User: How can a small helical binder cover exposed greasy side chains while also satisfying the charged and polar groups around them? That is the problem posed by this site on ribonuclease VapC from Spirochaetales.

Target: MNSEDLPHYLLDTNIISEIVKFVPDFKVIKKIGEHSSDMAISVLTWHELVYGLERLPEGLRKKELSKYVYDDVEQSFPIINFTKSAAEIHAKIRSAIEESGYNLPYADTQIAATAIAEDMILVTRNSRHFSEIEEKFSLKLENWFEDNH

Starting binder: MSEEFSEEEIEVLREIAEELVDLAKNGDLDGLKELLDEVEEKYSPDEIDYLFELLFERLSKVDDDSESFLEMKSAIFKFYIKFIFPRIKAKRRR

Co-folded model of the target and the binder:
């Protein structure tokens, strides 16, 4: 299989969570529509979505969110597993950022490792969060909450 | 690709956007849903995308923090999200 079978954009939790917000950012929603066949999420992002759903009390809001998560998100975006290759890259990332004292949540380092392993562009609100990983590991980043340059 | 709308078409879409803004400001959820349903049935995807670009720009300029207006904006965003996801799903069913 060639790489053209894989989407180019890996959306982090903030991007996907934006579509389920009460009043989302239009720039983000527009980008999602524009890249309709070229986006994926990591299993880490999937976990965060399902966990967010599981925390809600039973009721209409949980039913509506469940439909978006399982009928829209799951059916629209490939879910990229955390692979052996990503785990190896992740170990190198952890070593480098721990040595430098750089502080990044564990799941974010796993998402970055996934993007690098699959040669994807990580789409995040927190691009500055990933700057050391971008520099040291050539992580490709975009921030859809901001206008592109 | 490139979409070219006549000035008359743009003005019709702009008038619809203004009507949607007015419905949102007045808290008329039933009227809002009815107009959005009419738009979905009558207009092409490209026209609807342009309409929503106009609509969201106008909504961003309304200085109203009330719960009612936020609920109306939320309804509009939910409609648009449900409009774009079928197009995404159609491309992923291959």
């Amino acid at each position: 299989m060639n790489s053209e079978d894989l989407p180019h954009y890996l959306l982090d939790t903030n991007i996907i969570s934006e579509i389920v917000k009460f009043v989302p950012d239009f720039k983000v929603i527009k980008k999602i529509g524009e890249h309709s066949s070229d986006m994926a999420i990591s299993v880490l992002t999937w976990h965060e979505l399902v966990y967010g759903l599981e925390r809600l009390p039973e009721g209409l809001r949980k039913k509506e969110l469940s439909k978006y998560v399982y009928d829209d998100v799951e059916q629209s975006f490939p879910i990229i597993n955390f692979t052996k290759s990503a785990a190896e890259i992740h170990a190198k990332i952890r070593s480098a950022i721990e040595e430098s004292g750089y502080n990044l949540p564990y799941a974010d380092t796993q998402i970055a490792a996934t993007a690098i392993a699959e040669d994807m562009i990580l789409v995040t609100r927190n691009s500055r969060h990933f700057s050391e990983i971008e520099e040291k590991f050539s992580l490709k980043l975009e921030n859809w909450f901001e206008d592109n340059h | 690709m490139s979409e070219e709308f006549s000035e008359e078409e743009i003005e019709v879409l702009r008038e619809i956007a203004e009507e949607l803004v007015d419905l949102a400001k007045n808290g008329d959820l039933d009227g809002l849903k009815e107009l959005l349903d009419e738009v979905e049935e009558k207009y092409s995807p490209d026209e609807i995308d342009y309409l929503f670009e106009l609509l969201f720009e106008r909504l961003s300029k309304v200085d109203d923090d009330s719960e009612s207006f936020l609920e109306m904006k939320s309804a509009i965003f939910k409609f648009y999200i449900k409009f774009i996801f079928p197009r995404i799903k159609a491309k992923r069913r291959r």

Reply: It needs nonpolar side chains that fit the patch, with polar partners at its edges. All structures and binding outcomes here are computed predictions, not assay measurements.

User: The first step pairs Lys73Trp with Ser74Phe. Binder Lys73 rests on target Val23, while Ser74 touches target Phe22 and hydrogen-bonds to its backbone. What happens?

Reply: The variant is predicted to bind much more weakly, with no reliable placement on the target. Phenylalanine cannot make serine's hydrogen bond, and both rings may crowd the loop.

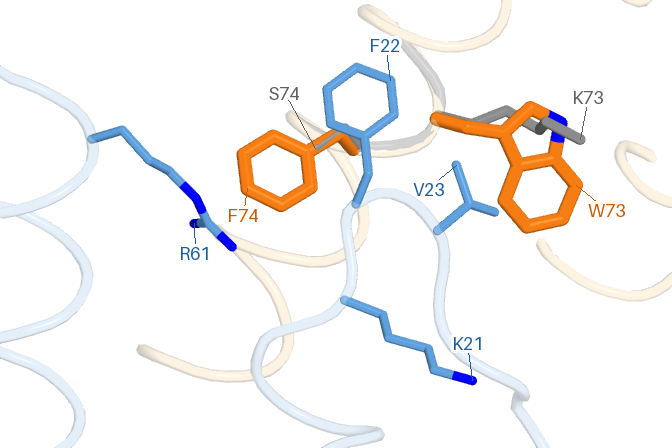
Ser74Phe and Lys73Trp, overlaid on the earlier pose near target Phe22 and Val23, with old side chains gray, new ones orange and target residues blue. The close-ups each come from a single predicted structure, whose polar contacts are dashed; some don't hold up in repeat predictions, and the text doesn't count them.

User: What about Glu71Phe, Lys78Ile, Ile88Gln and Lys91Asn? Binder Glu71 grazes target Phe22, Lys78 has no lasting contact, Ile88 meets target Ser36 and Ser76, and Lys91 hydrogen-bonds to Ser36.

Reply: Predicted binding is far weaker, and the pose is uncertain. Disturbing both contacts with target Ser36 may matter, but no mutation can be singled out.

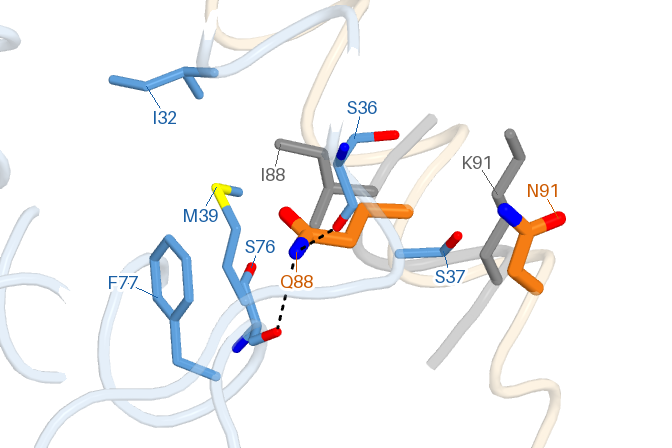
Ile88Gln and Lys91Asn near target Ser36, Ser37 and Ser76.

User: Next come Glu53Leu, Phe85Trp, Ile88Ser and Lys91His. Binder Glu53 forms a salt bridge with target Lys30, Phe85 lies against target Ile19, Asp72, Ser76 and Phe77, and the other two meet target Ser36.

Reply: This combination is expected to bind much more weakly and finds no dependable pose. Losing a charge pair while resizing packed side chains could explain that.

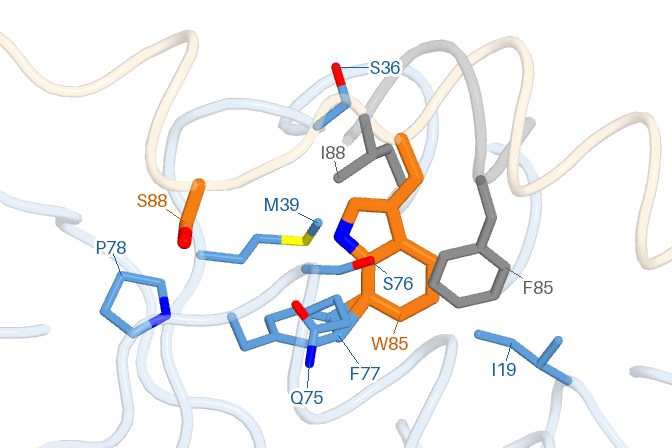
Phe85Trp and Ile88Ser near target Ile19, Ser36, Ser76 and Phe77.

User: And Phe52Met? Binder Phe52, on the third helix, makes no consistent target contact.

Reply: It is predicted to bind more tightly and becomes the best design so far. Binder Met52 and Tyr80 both now reach target Phe26. The flexible methionine probably settles against that ring where rigid phenylalanine could not.

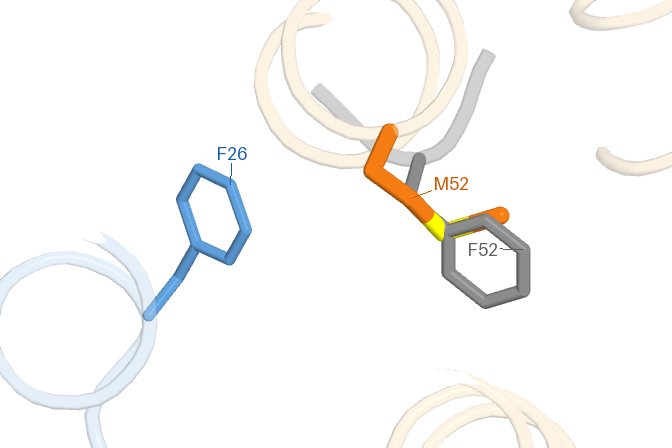
Phe52Met beside target Phe26.

User: With Met52 in place, what does Glu53Ala do? Binder Glu53 leans on target Phe26 and pairs with Lys30.

Reply: The prediction is weaker binding. Alanine only brushes those residues, and binder Met52 and Tyr80 lose target Phe26. New contacts elsewhere apparently cannot make up for the lost salt bridge and packing.

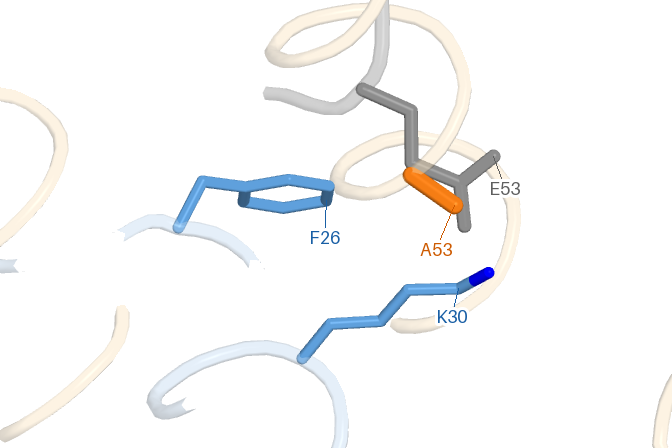
Glu53Ala beside target Phe26 and Lys30.

User: How does Leu70Phe fare? Binder Leu70, on the fourth helix, touches target Val23.

Reply: That variant is predicted to bind more weakly. The ring reaches target Phe22 as well as Val23, and binder Ile88 gains target Met39, so the contacts do not explain the decline.

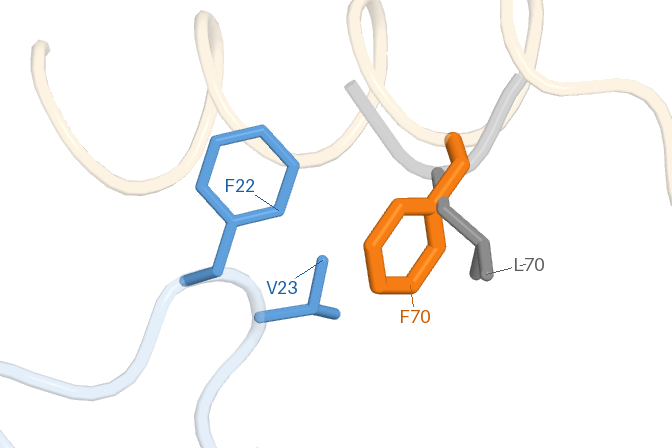
Leu70Phe beside target Phe22 and Val23.

User: Consider Lys73Arg with Phe77Tyr. Binder Lys73 skims target Val23, and binder Phe77 nestles against target Val23, Pro24, Phe26 and Ile29.

Reply: Modelled binding is much weaker, without a trustworthy pose. Tyrosine may force a hydroxyl into a greasy hollow, though the bulkier arginine could also contribute.

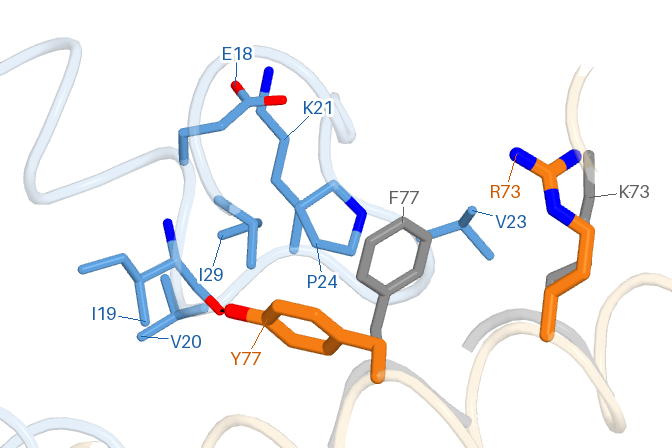
Phe77Tyr and Lys73Arg near target Val23, Pro24 and Ile29.

User: Now take Leu29Glu, Leu70Ile, Ile81Val and Arg87His. Binder Leu29 lacks a stable target contact, Leu70 touches target Val23, Ile81 meets target Ile19 and Ile29, and Arg87 grazes target Gly33.

Reply: Together they are predicted to bind more weakly. Binder Val81 keeps target Ile19 but loses Ile29, binder Ile70 shifts to target Phe22, and binder Ile84 leaves target Gly33. Thinner nonpolar packing is a plausible cause.

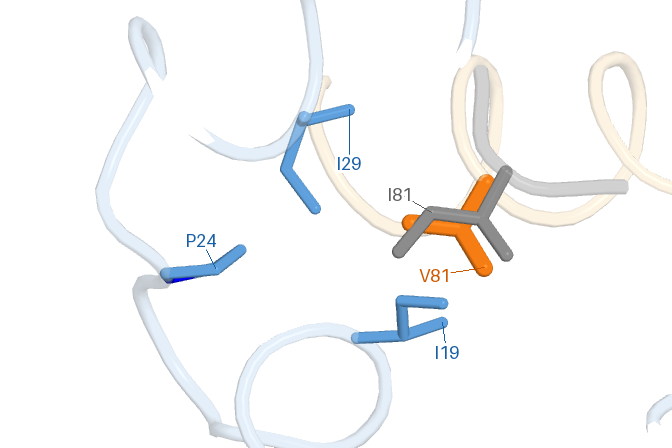
Ile81Val near target Ile19, Pro24 and Ile29.

User: What of Glu53Asp, Phe56Met, Glu57Asp and Phe77Leu? Binder Glu53 pairs with target Lys30, Phe56 touches target Phe26, Glu57 has no regular partner, and binder Phe77 fills the hollow by target Pro24.

Reply: This set is predicted to bind much more tightly, making it the best design so far. Binder Asp53 keeps the salt bridge and Met56 keeps target Phe26. Binder Leu77 holds target Val23, Pro24 and Phe26, while binder Ile81 gains Pro24. Slimmer side chains may let the helices seat better, but the credit belongs to the group.

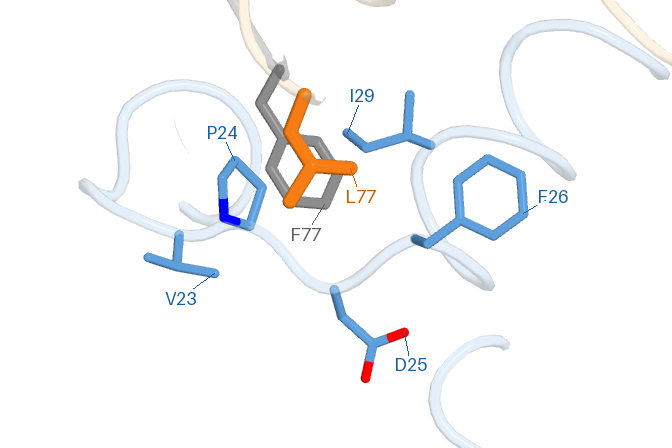
Phe77Leu near target Val23, Pro24, Phe26 and Ile29.

User: From that design, what does Phe85Val do? Binder Phe85 spans target Ile19, Tyr68, Asp72, Ser76 and Phe77.

Reply: Weaker binding is predicted. Valine keeps no lasting target contact, and binder Lys89 loses target Gln75. The short side chain probably cannot reach the surface the ring covered.

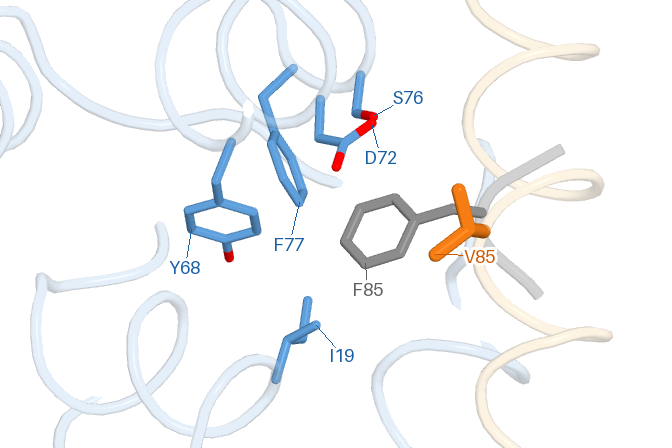
Phe85Val near target Ile19, Tyr68, Asp72, Ser76 and Phe77.

User: And Lys73Trp alone? Here binder Lys73 only brushes target Val23.

Reply: It is predicted to bind far more weakly. Tryptophan presses against Val23, but the distant hydrogen bond from binder Lys91 to target Ser36 disappears. The bulky ring may shift the helix, or the lost positive charge may matter.

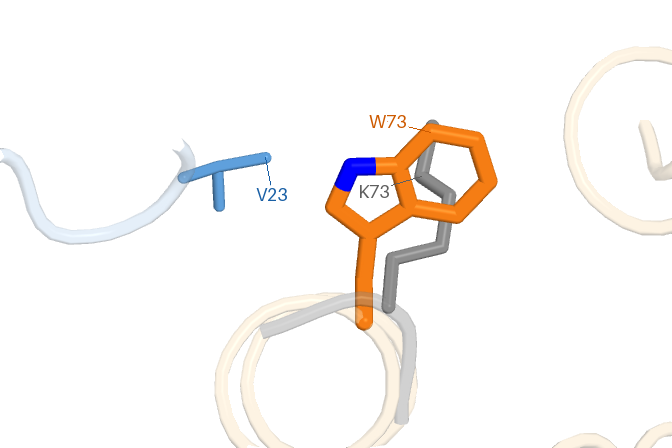
Lys73Trp beside target Val23.

User: How about Leu70Val with Leu77Phe? Binder Leu70 skims target Phe22 and Val23, and Leu77 sits on target Val23, Pro24 and Phe26.

Reply: The pair is expected to bind much more weakly. Binder Val70 settles on target Phe22 and the restored ring adds target Ile29, but binder Ile81 loses target Pro24 and Lys89 loses its packing on target Asp72. Both contacts arrived alongside Leu77, suggesting leucine fits better, although Val70 may share responsibility.

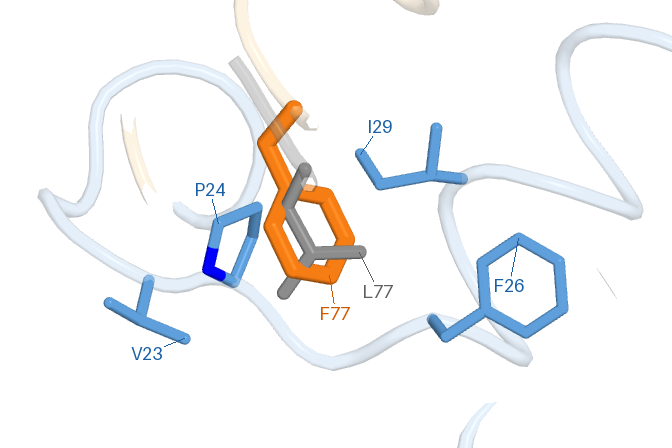
Leu77Phe near target Val23, Pro24, Phe26 and Ile29.

User: What follows from Lys73Glu and Ser74Asn? Binder Lys73 grazes target Val23, and Ser74 hydrogen-bonds to the backbone of target Phe22.

Reply: Computed binding is far weaker. Asparagine retains that bond and glutamate touches Val23, but binder Ile81 loses target Pro24. Charge reversal or extra bulk might be responsible; the contacts leave it unresolved.

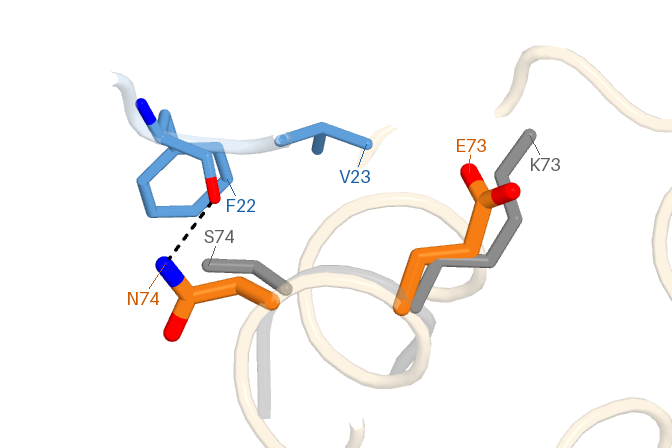
Ser74Asn and Lys73Glu beside target Phe22 and Val23.

User: And Glu71Thr with Pro86Lys? Binder Glu71 just reaches target Phe22, while Pro86 has no persistent target contact.

Reply: This variant is predicted to bind more tightly and is now the best design so far. Neither new residue adds a contact, but binder Leu77 gains target Ile29, and binder Lys89 shifts its packing from target Asp72 to Ser76. Replacing proline may regularize the fourth helix, though neither mutation is assessed alone.

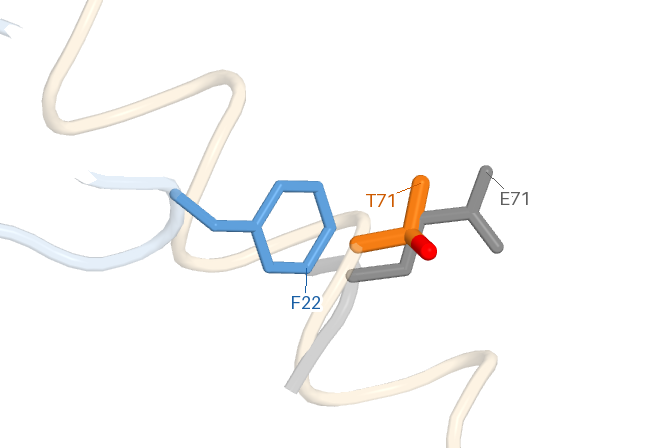
Glu71Thr beside target Phe22.

User: What about Glu4Asn and Lys33Leu? Binder Glu4, in a loop, and Lys33, on the second helix, make no steady contact with the target.

Reply: Predicted binding is essentially unchanged, so neither is kept. The replacements do not engage the target either, which probably explains it.

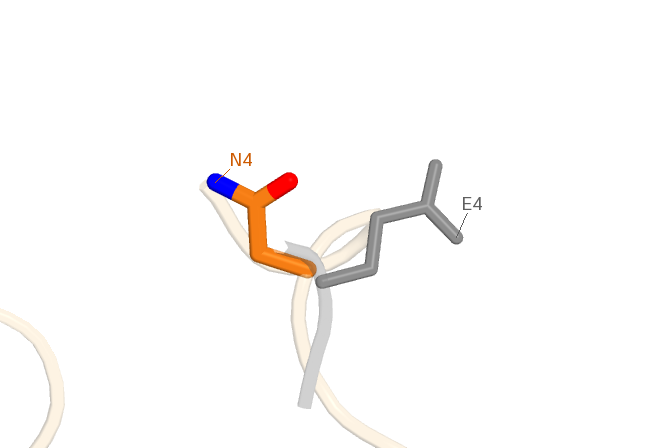
Glu4Asn, with no target residue close enough to draw.

User: Which design is best overall?

Reply: The one carrying Phe52Met, Glu53Asp, Phe56Met, Glu57Asp, Glu71Thr, Phe77Leu and Pro86Lys. It has a confidently modelled interface and is predicted to bind much more tightly than the starting binder.

Final binder: MSEEFSEEEIEVLREIAEELVDLAKNGDLDGLKELLDEVEEKYSPDEIDYLMDLLMDRLSKVDDDSESFLTMKSAILKFYIKFIFKRIKAKRRR

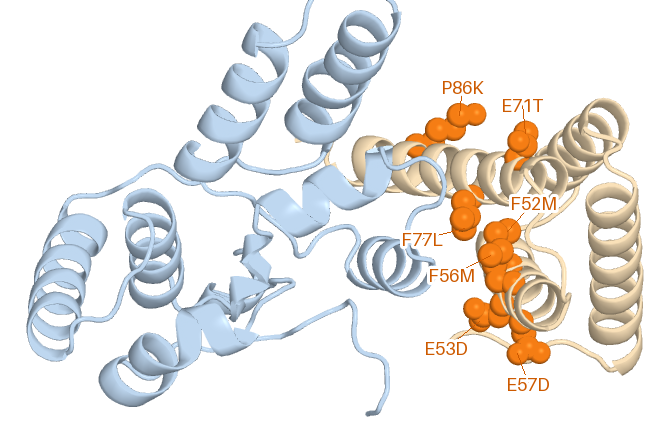
The final complex, with the target pale blue, the binder pale orange and side chains differing from the start as orange spheres.

User: So what does this target want from a binder?

Reply: The predictions favor pliable nonpolar side chains around target Phe26 and Pro24, supplied by binder Met52, Met56 and Leu77. Binder Tyr80, Ile81 and Ile84 cover target Ile29, and a large residue like binder Phe85 reaches target Tyr68 and Phe77. They also favor an acid at binder position 53 facing target Lys30, and lysine retained at 73.

At the edges, binder Ser74 hydrogen-bonds to the backbone of target Phe22, Lys89 pairs with target Asp72, Ile88 and Lys91 meet target Ser36, and Arg92 bonds to the backbone of target Glu74.

The predictions argue against aromatic bulk at binder positions 70 and 73, alanine at 53 and valine at 85. Less certainly, since the evidence comes from combined mutations, they disfavor enlarging Ser74, putting a ring at 77, shortening Ile81 or making 88 polar.